Q: What is the target, and where does the binder sit?

A: It is a DNA-binding response regulator from Calditrichota, possibly just one domain of it. The binder, a nanobody, is modelled against a patch of strands, loops and helix.

Q: The target sequence is: MALVLQIHASMNQPLLKKKRILVIDPDHDFCKSVSLFLEENYSVDIRKGLDYIDHTIILKKIDLLIIEADFADKNLVDLLKRLKENHGNLKILIMYTYFPSDHEIERQIGKGVDDMIAKPFDVYLLKKKVDKLLTPIKNA

The starting nanobody is: QVQLQESGGGLVQAGGSLRLSCAASGSTVSSAVITWYRQAPGKQREWVATMVSDDDIHYASSVEGRFTLSRDNAKNTVYLQMNSLKPEDTAVYYCNLDKGVSSYWGQGTQVTVSS

Predicted structure:
Amino acid sequence: MALVLQIHASMNQPLLKKKRILVIDPDHDFCKSVSLFLEENYSVDIRKGLDYIDHTIILKKIDLLIIEADFADKNLVDLLKRLKENHGNLKILIMYTYFPSDHEIERQIGKGVDDMIAKPFDVYLLKKKVDKLLTPIKNA
Amino acid sequence: QVQLQESGGGLVQAGGSLRLSCAASGSTVSSAVITWYRQAPGKQREWVATMVSDDDIHYASSVEGRFTLSRDNAKNTVYLQMNSLKPEDTAVYYCNLDKGVSSYWGQGTQVTVSS
Repeated sequence: MALVLQIHASMNQPLLKKKRILVIDPDHDFCKSVSLFLEENYSVDIRKGLDYIDHTIILKKIDLLIIEADFADKNLVDLLKRLKENHGNLKILIMYTYFPSDHEIERQIGKGVDDMIAKPFDVYLLKKKVDKLLTPIKNA
Repeated sequence: QVQLQESGGGLVQAGGSLRLSCAASGSTVSSAVITWYRQAPGKQREWVATMVSDDDIHYASSVEGRFTLSRDNAKNTVYLQMNSLKPEDTAVYYCNLDKGVSSYWGQGTQVTVSS
């Protein structure tokens, strides 16, 4: 155990520091399923709601927020603006069930996030999007 | 303005084939993530297939081996080839063009498979 970890540390230092993901969705079983899938490569925390979200992001050093969007809730646009203003390095991925017919709200949401994914989704598509957001751009 | 138009649906007997098309205007289908969904009356939307790239295509277990997702970048069109159709494939089929923070949907095309 210890020798294997020491060898990995000496060969590739980024493998020792996992990026941190916060998943927010009122469906706890869904959150657990997403967490179990992503935990192979990331440190994952799950929450049901938005209480103390800014404090949580700072204390847990969250790199990526994956959050269920209720597009009928106009407070979502304001939340996204606040999160981007307060947490400049934070990436945000929105999960949604349907697209609103009001294209202005959709456009404002798109300005406040880094990616979106429609539910239901292929779990491998979620992984691809997460990897892209948390992997250095010039890794080719 | 981006618009997606599905076509190619219709009535077909079980065991038959249909090819659905999703023609895009105002945005390209190249390098987009492409997903087909379907929704039968009174049921939740079901994921059918996703093309992440030309070499990275995934299908729901209910359609794997029968459906093939492809695109023609010159025609800016996405295709879903549906073979060996079953009555349970009856639904409205929707294409989704995922460009990251922009996501586009068609109006849907009806597929009805009679026994």

What holds them together?

A: Numbering runs sequentially along each chain, not by an antibody scheme. The binder's framework meets the target around Thr97, Ala118 and Pro120, CDR1 and CDR2 face the helix bearing Leu125, and CDR3 reaches Tyr96 and Val113. Every structure and outcome here comes from computation, with no assay behind it.

Q: The first variant has threonine in place of Val101 and aspartate in place of Ser103, both in CDR3. What happens?

A: Val101 rests against the target's Val113 and Asp114, while Ser103 hydrogen-bonds to its Tyr96 and touches Phe99. The variant is a better predicted binder and becomes the parent. Thr101 keeps valine's contacts, and Asp103 bonds to Tyr96 while packing against it and Met116. The binder's Trp105 gains a hydrogen bond to Tyr96, and its Gly100 a backbone bond to Met116. The loop seems better seated, though neither swap can be credited alone.

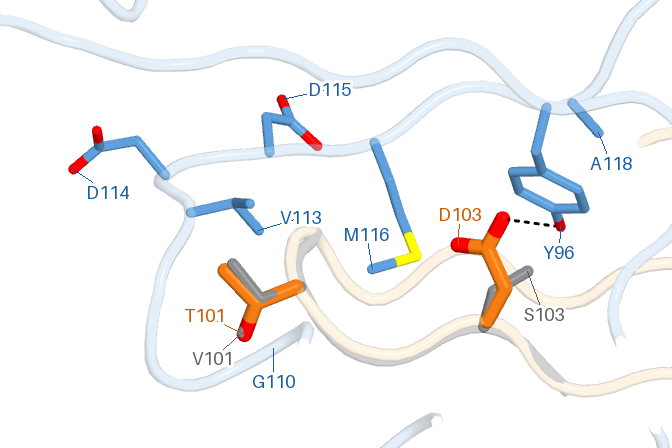
Thr101 and Asp103 near the target's Tyr96, Val113 and Met116, with old side chains gray, new ones orange and target residues blue. In every panel, a dashed line is a polar contact in that particular model; the text counts only contacts that most of the models share.

Q: What about valine in place of Thr50 in CDR2, with serine in place of Asn96 in CDR3?

A: The old residues only graze the target, at Leu125 and Tyr96 respectively. Together the swaps give a far poorer predicted binder, with no reliable placement. Such light contacts don't explain the drop.

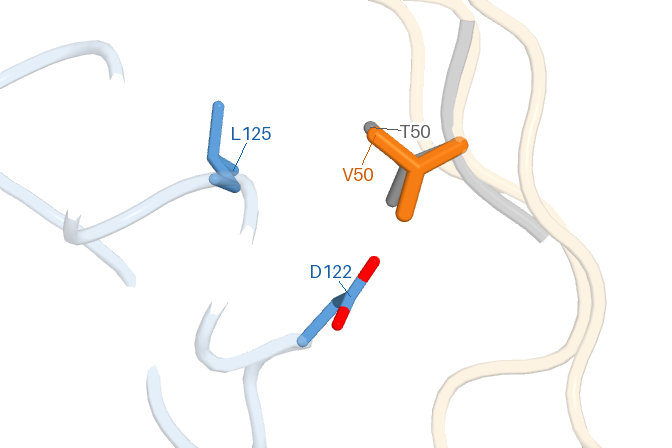
Valine in place of Thr50, by the target's Asp122 and Leu125.

Q: And serine in place of Gly100?

A: This CDR3 glycine makes the backbone bond to the target's Met116. The result is a far poorer predicted binder, and its position is uncertain. Glycine allows backbone angles that other residues resist, which this loop may need.

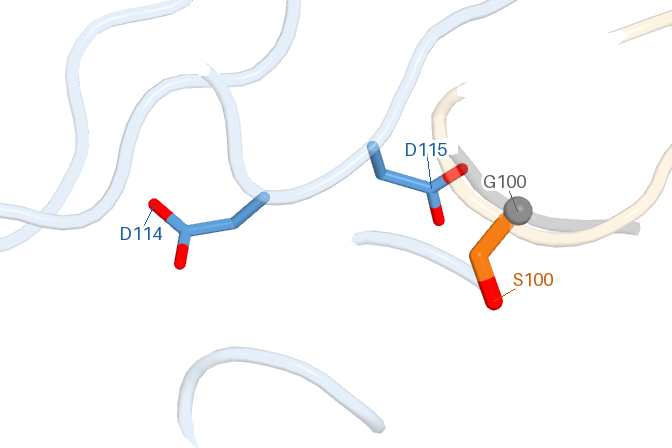
Serine in place of Gly100, by the target's Asp114 and Asp115.

Q: Suppose histidine goes in place of Asn96 and asparagine in place of Gly100?

A: Asn96 brushes the target's Tyr96, and Gly100 bonds to its Met116. This too is a far poorer predicted binder, lacking a dependable pose. Losing glycine could be enough, but histidine's share is unknown.

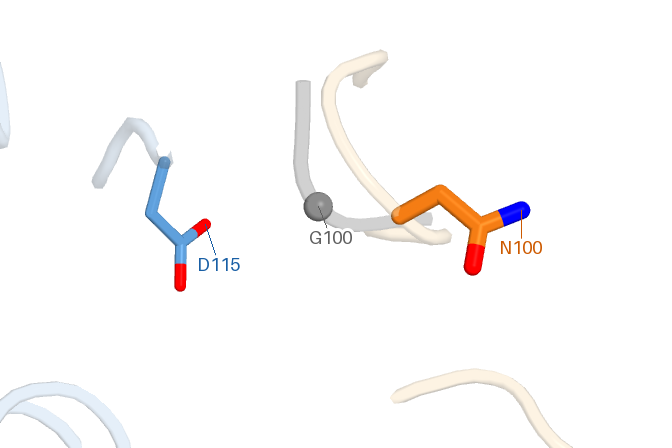
Asparagine in place of Gly100, by the target's Asp115.

Q: In CDR1, what does leucine in place of Val33 do?

A: Valine packs against the target's Leu125. Leucine makes a far poorer predicted binder that never settles convincingly. Both are hydrophobic, so shape may matter, though the contacts leave the cause open.

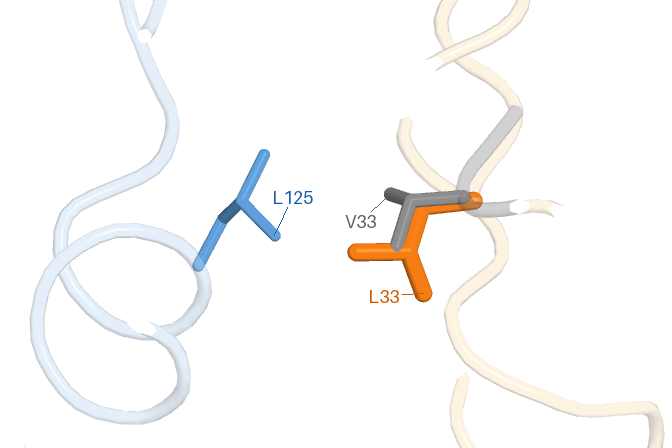
Leucine in place of Val33, by the target's Leu125.

Q: How does methionine in place of Thr101 fare?

A: Threonine lies against the target's Val113 and Asp114. The variant is a far poorer predicted binder, with no clear docking position. Valine and threonine both fit here, suggesting that a short, branched side chain suits the spot better than a long, flexible one.

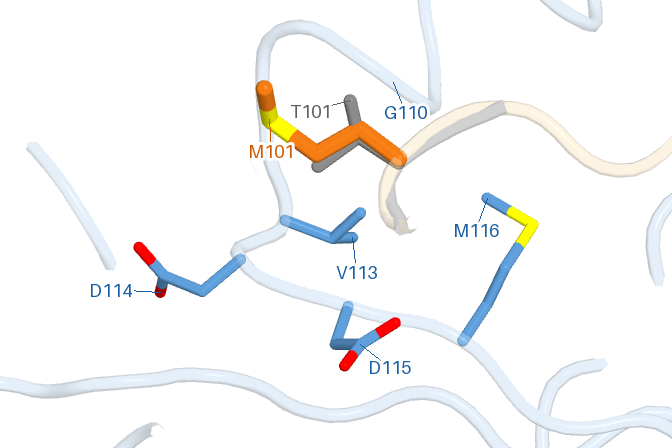
Methionine in place of Thr101, by the target's Val113, Asp114 and Met116.

Q: In CDR2, what about isoleucine in place of Asp56?

A: Asp56 touches the target's Tyr124 in the parent, and forms a salt bridge with its Lys128 in the starting design. A far poorer predicted binder results, without a trustworthy pose. A negative charge may be useful near that lysine.

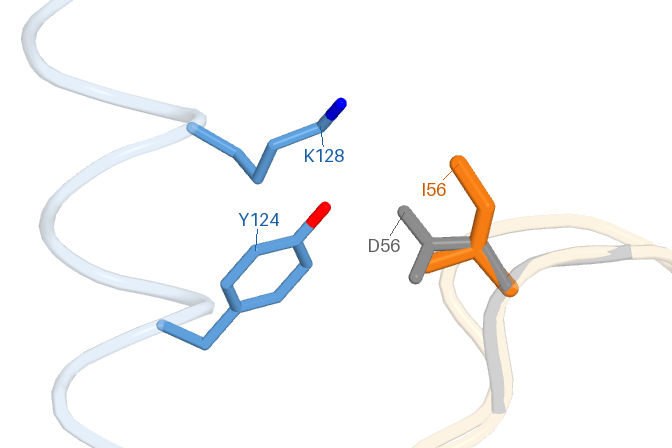
Isoleucine in place of Asp56, by the target's Tyr124 and Lys128.

Q: And leucine in place of His58, in the same loop?

A: Histidine also leans on the target's Tyr124. With leucine, the nanobody is a far poorer predicted binder and cannot be placed with confidence. A flat, polar ring probably suits the neighboring tyrosine and the target's Asp122 better than a purely greasy side chain.

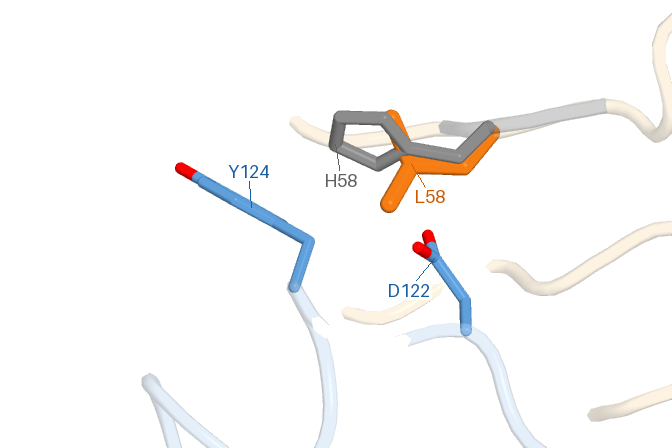
Leucine in place of His58, by the target's Asp122 and Tyr124.

Q: What comes of tyrosine in place of Asp56 with lysine in place of Gly100?

A: The old residues contact the target's Tyr124 and Met116 respectively. The pair yields a poorer predicted binder, again with an uncertain pose. Losing either the charge or the glycine could be responsible.

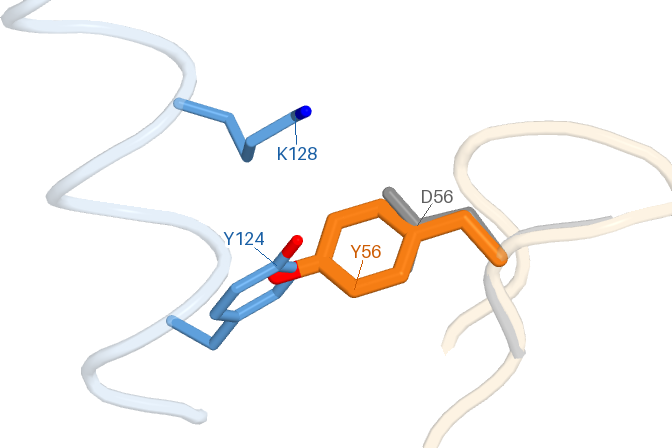
Tyrosine in place of Asp56, by the target's Tyr124 and Lys128.

Q: What about tyrosine in place of Val33?

A: Valine's only packing partner is the target's Leu125. This variant is a far better predicted binder and takes over as the parent. Tyr33 keeps Leu125 and also reaches the target's Lys128 and Lys129. Its broad ring can plausibly lie against the lysines' hydrocarbon stems while its hydroxyl tolerates polar surroundings, a combination leucine lacks. The binder's His58 gains a hydrogen bond to Asp122. Gly100 loses its bond to Met116, so that bond appears dispensable.

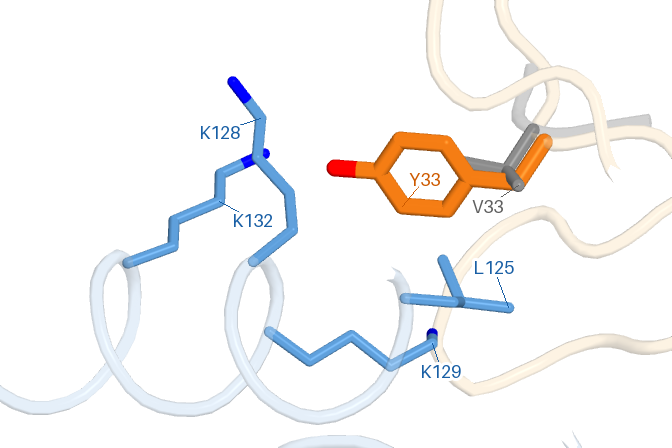
Tyrosine in place of Val33, by the target's Leu125, Lys128 and Lys129.

Q: How about valine in place of Thr35 in CDR1, and asparagine in place of Ser102 in CDR3?

A: Thr35 skims the target's Leu125, and Ser102 its Glu106. The variant comes out a poorer predicted binder. Val35 still skims Leu125, Asn102 finds no steady partner, and the His58 bond to Asp122 disappears. The binder may shift subtly, through either swap.

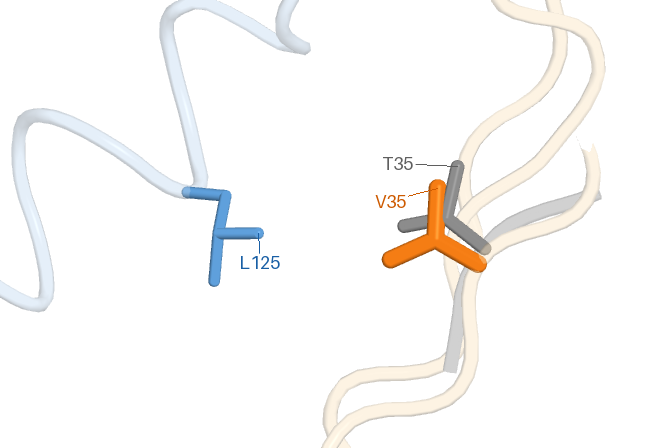
Valine in place of Thr35, by the target's Leu125.

Q: What if valine goes in place of Tyr33, and glutamate in place of Asp98 in CDR3?

A: Tyr33 covers the target's Leu125, Lys128 and Lys129. Asp98 forms a salt bridge with Lys129, despite lying near the target's Asp115. This is a far poorer predicted binder, in a different pose. Val33 now meets the target's Tyr52 and His55, and Glu98 hydrogen-bonds along its Ile53 to His55, close to the like-charged Asp54. Earlier designs hold the original site with Val33, so glutamate's extra length probably contributes to the move.

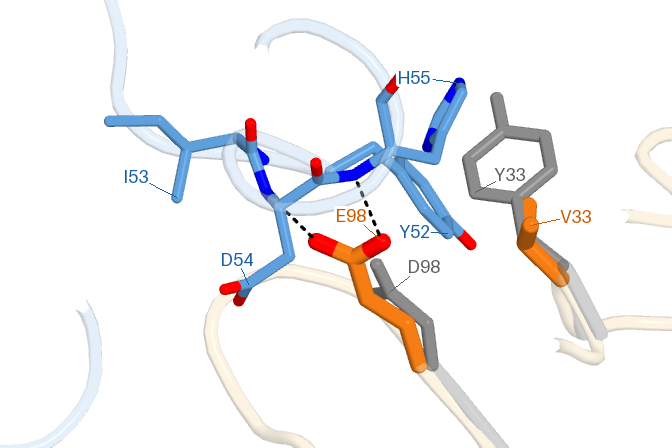
Valine in place of Tyr33 and glutamate in place of Asp98, with the target's Tyr52, Asp54 and His55.

Q: And tyrosine in place of Thr50?

A: In this parent, Thr50 packs against the target's Leu125. The swap produces a far poorer predicted binder. Tyr50 contacts the target's His55 and Leu59 instead, while the binder's His58 loses its bond to Asp122 and its Asp103 leaves Phe99. The ring is probably too bulky for the space beside Leu125.

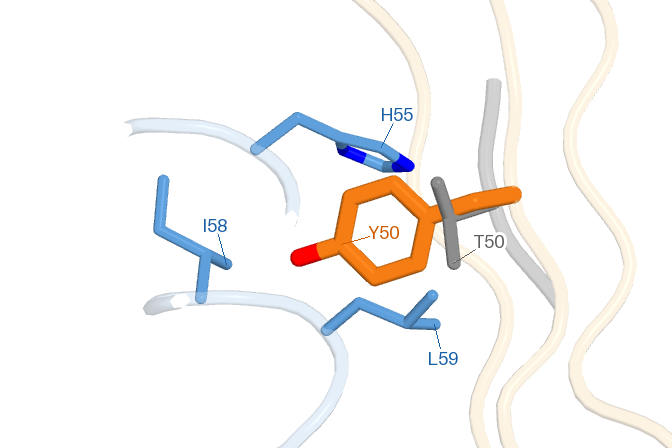
Tyrosine in place of Thr50, with the target's His55, Ile58 and Leu59.

Q: What follows from glutamine in place of Tyr33 and aspartate in place of Asn96?

A: Tyr33 spans the target's Leu125 and two lysines, while Asn96 just reaches its Tyr96. The outcome is a far poorer predicted binder, docked differently. Gln33 lies on the target's Leu59, and Asp96 grazes its Tyr52. Losing the ring likely hurts, but the added charge may too.

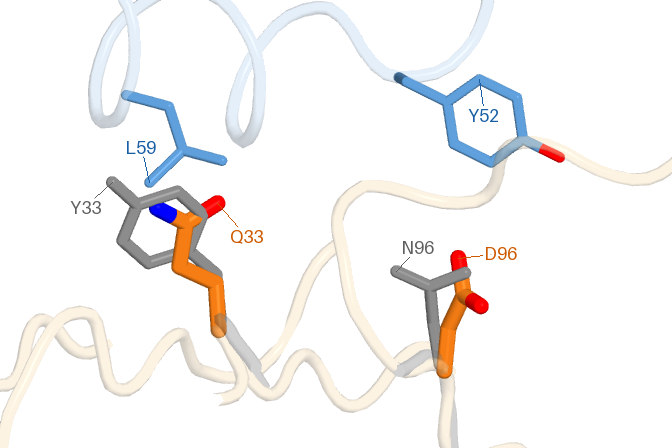
Glutamine in place of Tyr33 and aspartate in place of Asn96, with the target's Tyr52 and Leu59.

Q: What about valine in place of Tyr33 with serine in place of Asp103?

A: Tyr33 lies on the target's helix, and Asp103 bonds to its Tyr96 and packs against that ring and Phe99. Restoring both starting residues gives a far poorer predicted binder with no convincing pose. The previous parent keeps its pose with Val33 and differs only at 103, which suggests aspartate helps, at least alongside Thr101.

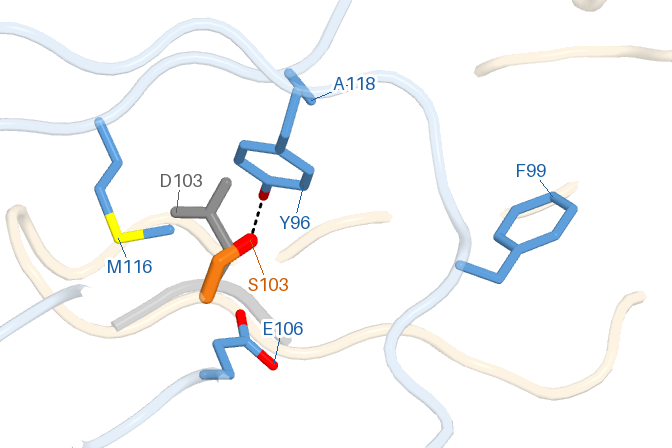
Serine in place of Asp103, by the target's Tyr96, Phe99 and Met116.

Q: And valine in place of Asp103?

A: Aspartate holds the same contacts with the target's Tyr96 and Phe99. Valine leaves a far poorer predicted binder, its placement unresolved. Unlike serine or aspartate, its side chain cannot hydrogen-bond to Tyr96, which may be the reason.

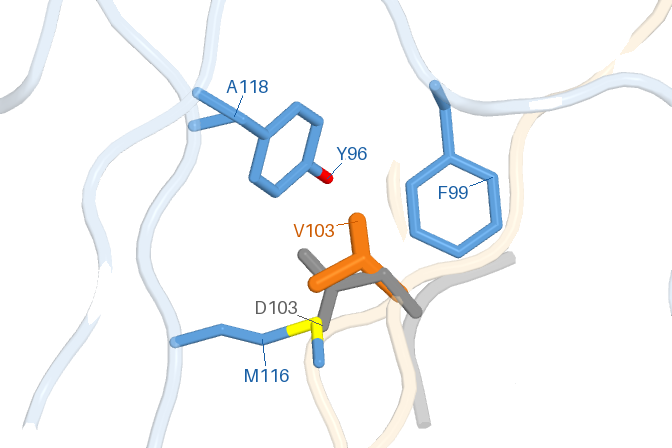
Valine in place of Asp103, by the target's Tyr96, Phe99 and Met116.

Q: Which design is best overall?

A: The one carrying Tyr33, Thr101 and Asp103, a far better predicted binder than the start, with a confidently modelled interface.

Its sequence is: QVQLQESGGGLVQAGGSLRLSCAASGSTVSSAYITWYRQAPGKQREWVATMVSDDDIHYASSVEGRFTLSRDNAKNTVYLQMNSLKPEDTAVYYCNLDKGTSDYWGQGTQVTVSS

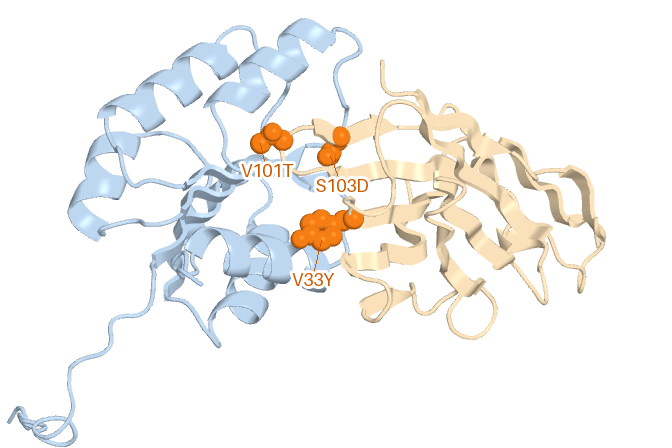
The final complex, with the target pale blue, the binder pale orange and side chains changed from the start as orange spheres.

Q: What does this target want from a binder?

A: Along the target's helix, the predictions favor tyrosine at binder position 33, covering Leu125, Lys128 and Lys129. Around it they favor a small Thr50 on Leu125, Val52 on Lys128, His58 bonding to Asp122, and a short, acidic Asp98 paired with Lys129.

In CDR3 they favor glycine at 100, a short, branched residue at 101 against the target's Val113 and Asp114, and aspartate at 103 bonding to its Tyr96. The framework contributes too, though no variant alters it: Tyr37 and Arg45 bond to the target's backbone, Trp47 packs on its Pro120 and Asp122, and Trp105 on its Tyr96, Phe99 and Ala118.

The predictions disfavor leucine at 33, bulk at 50 or 101, replacing Gly100, and aliphatic residues at 56, 58 or 103. Added hydrophobicity alone does not seem to help at this partly charged site.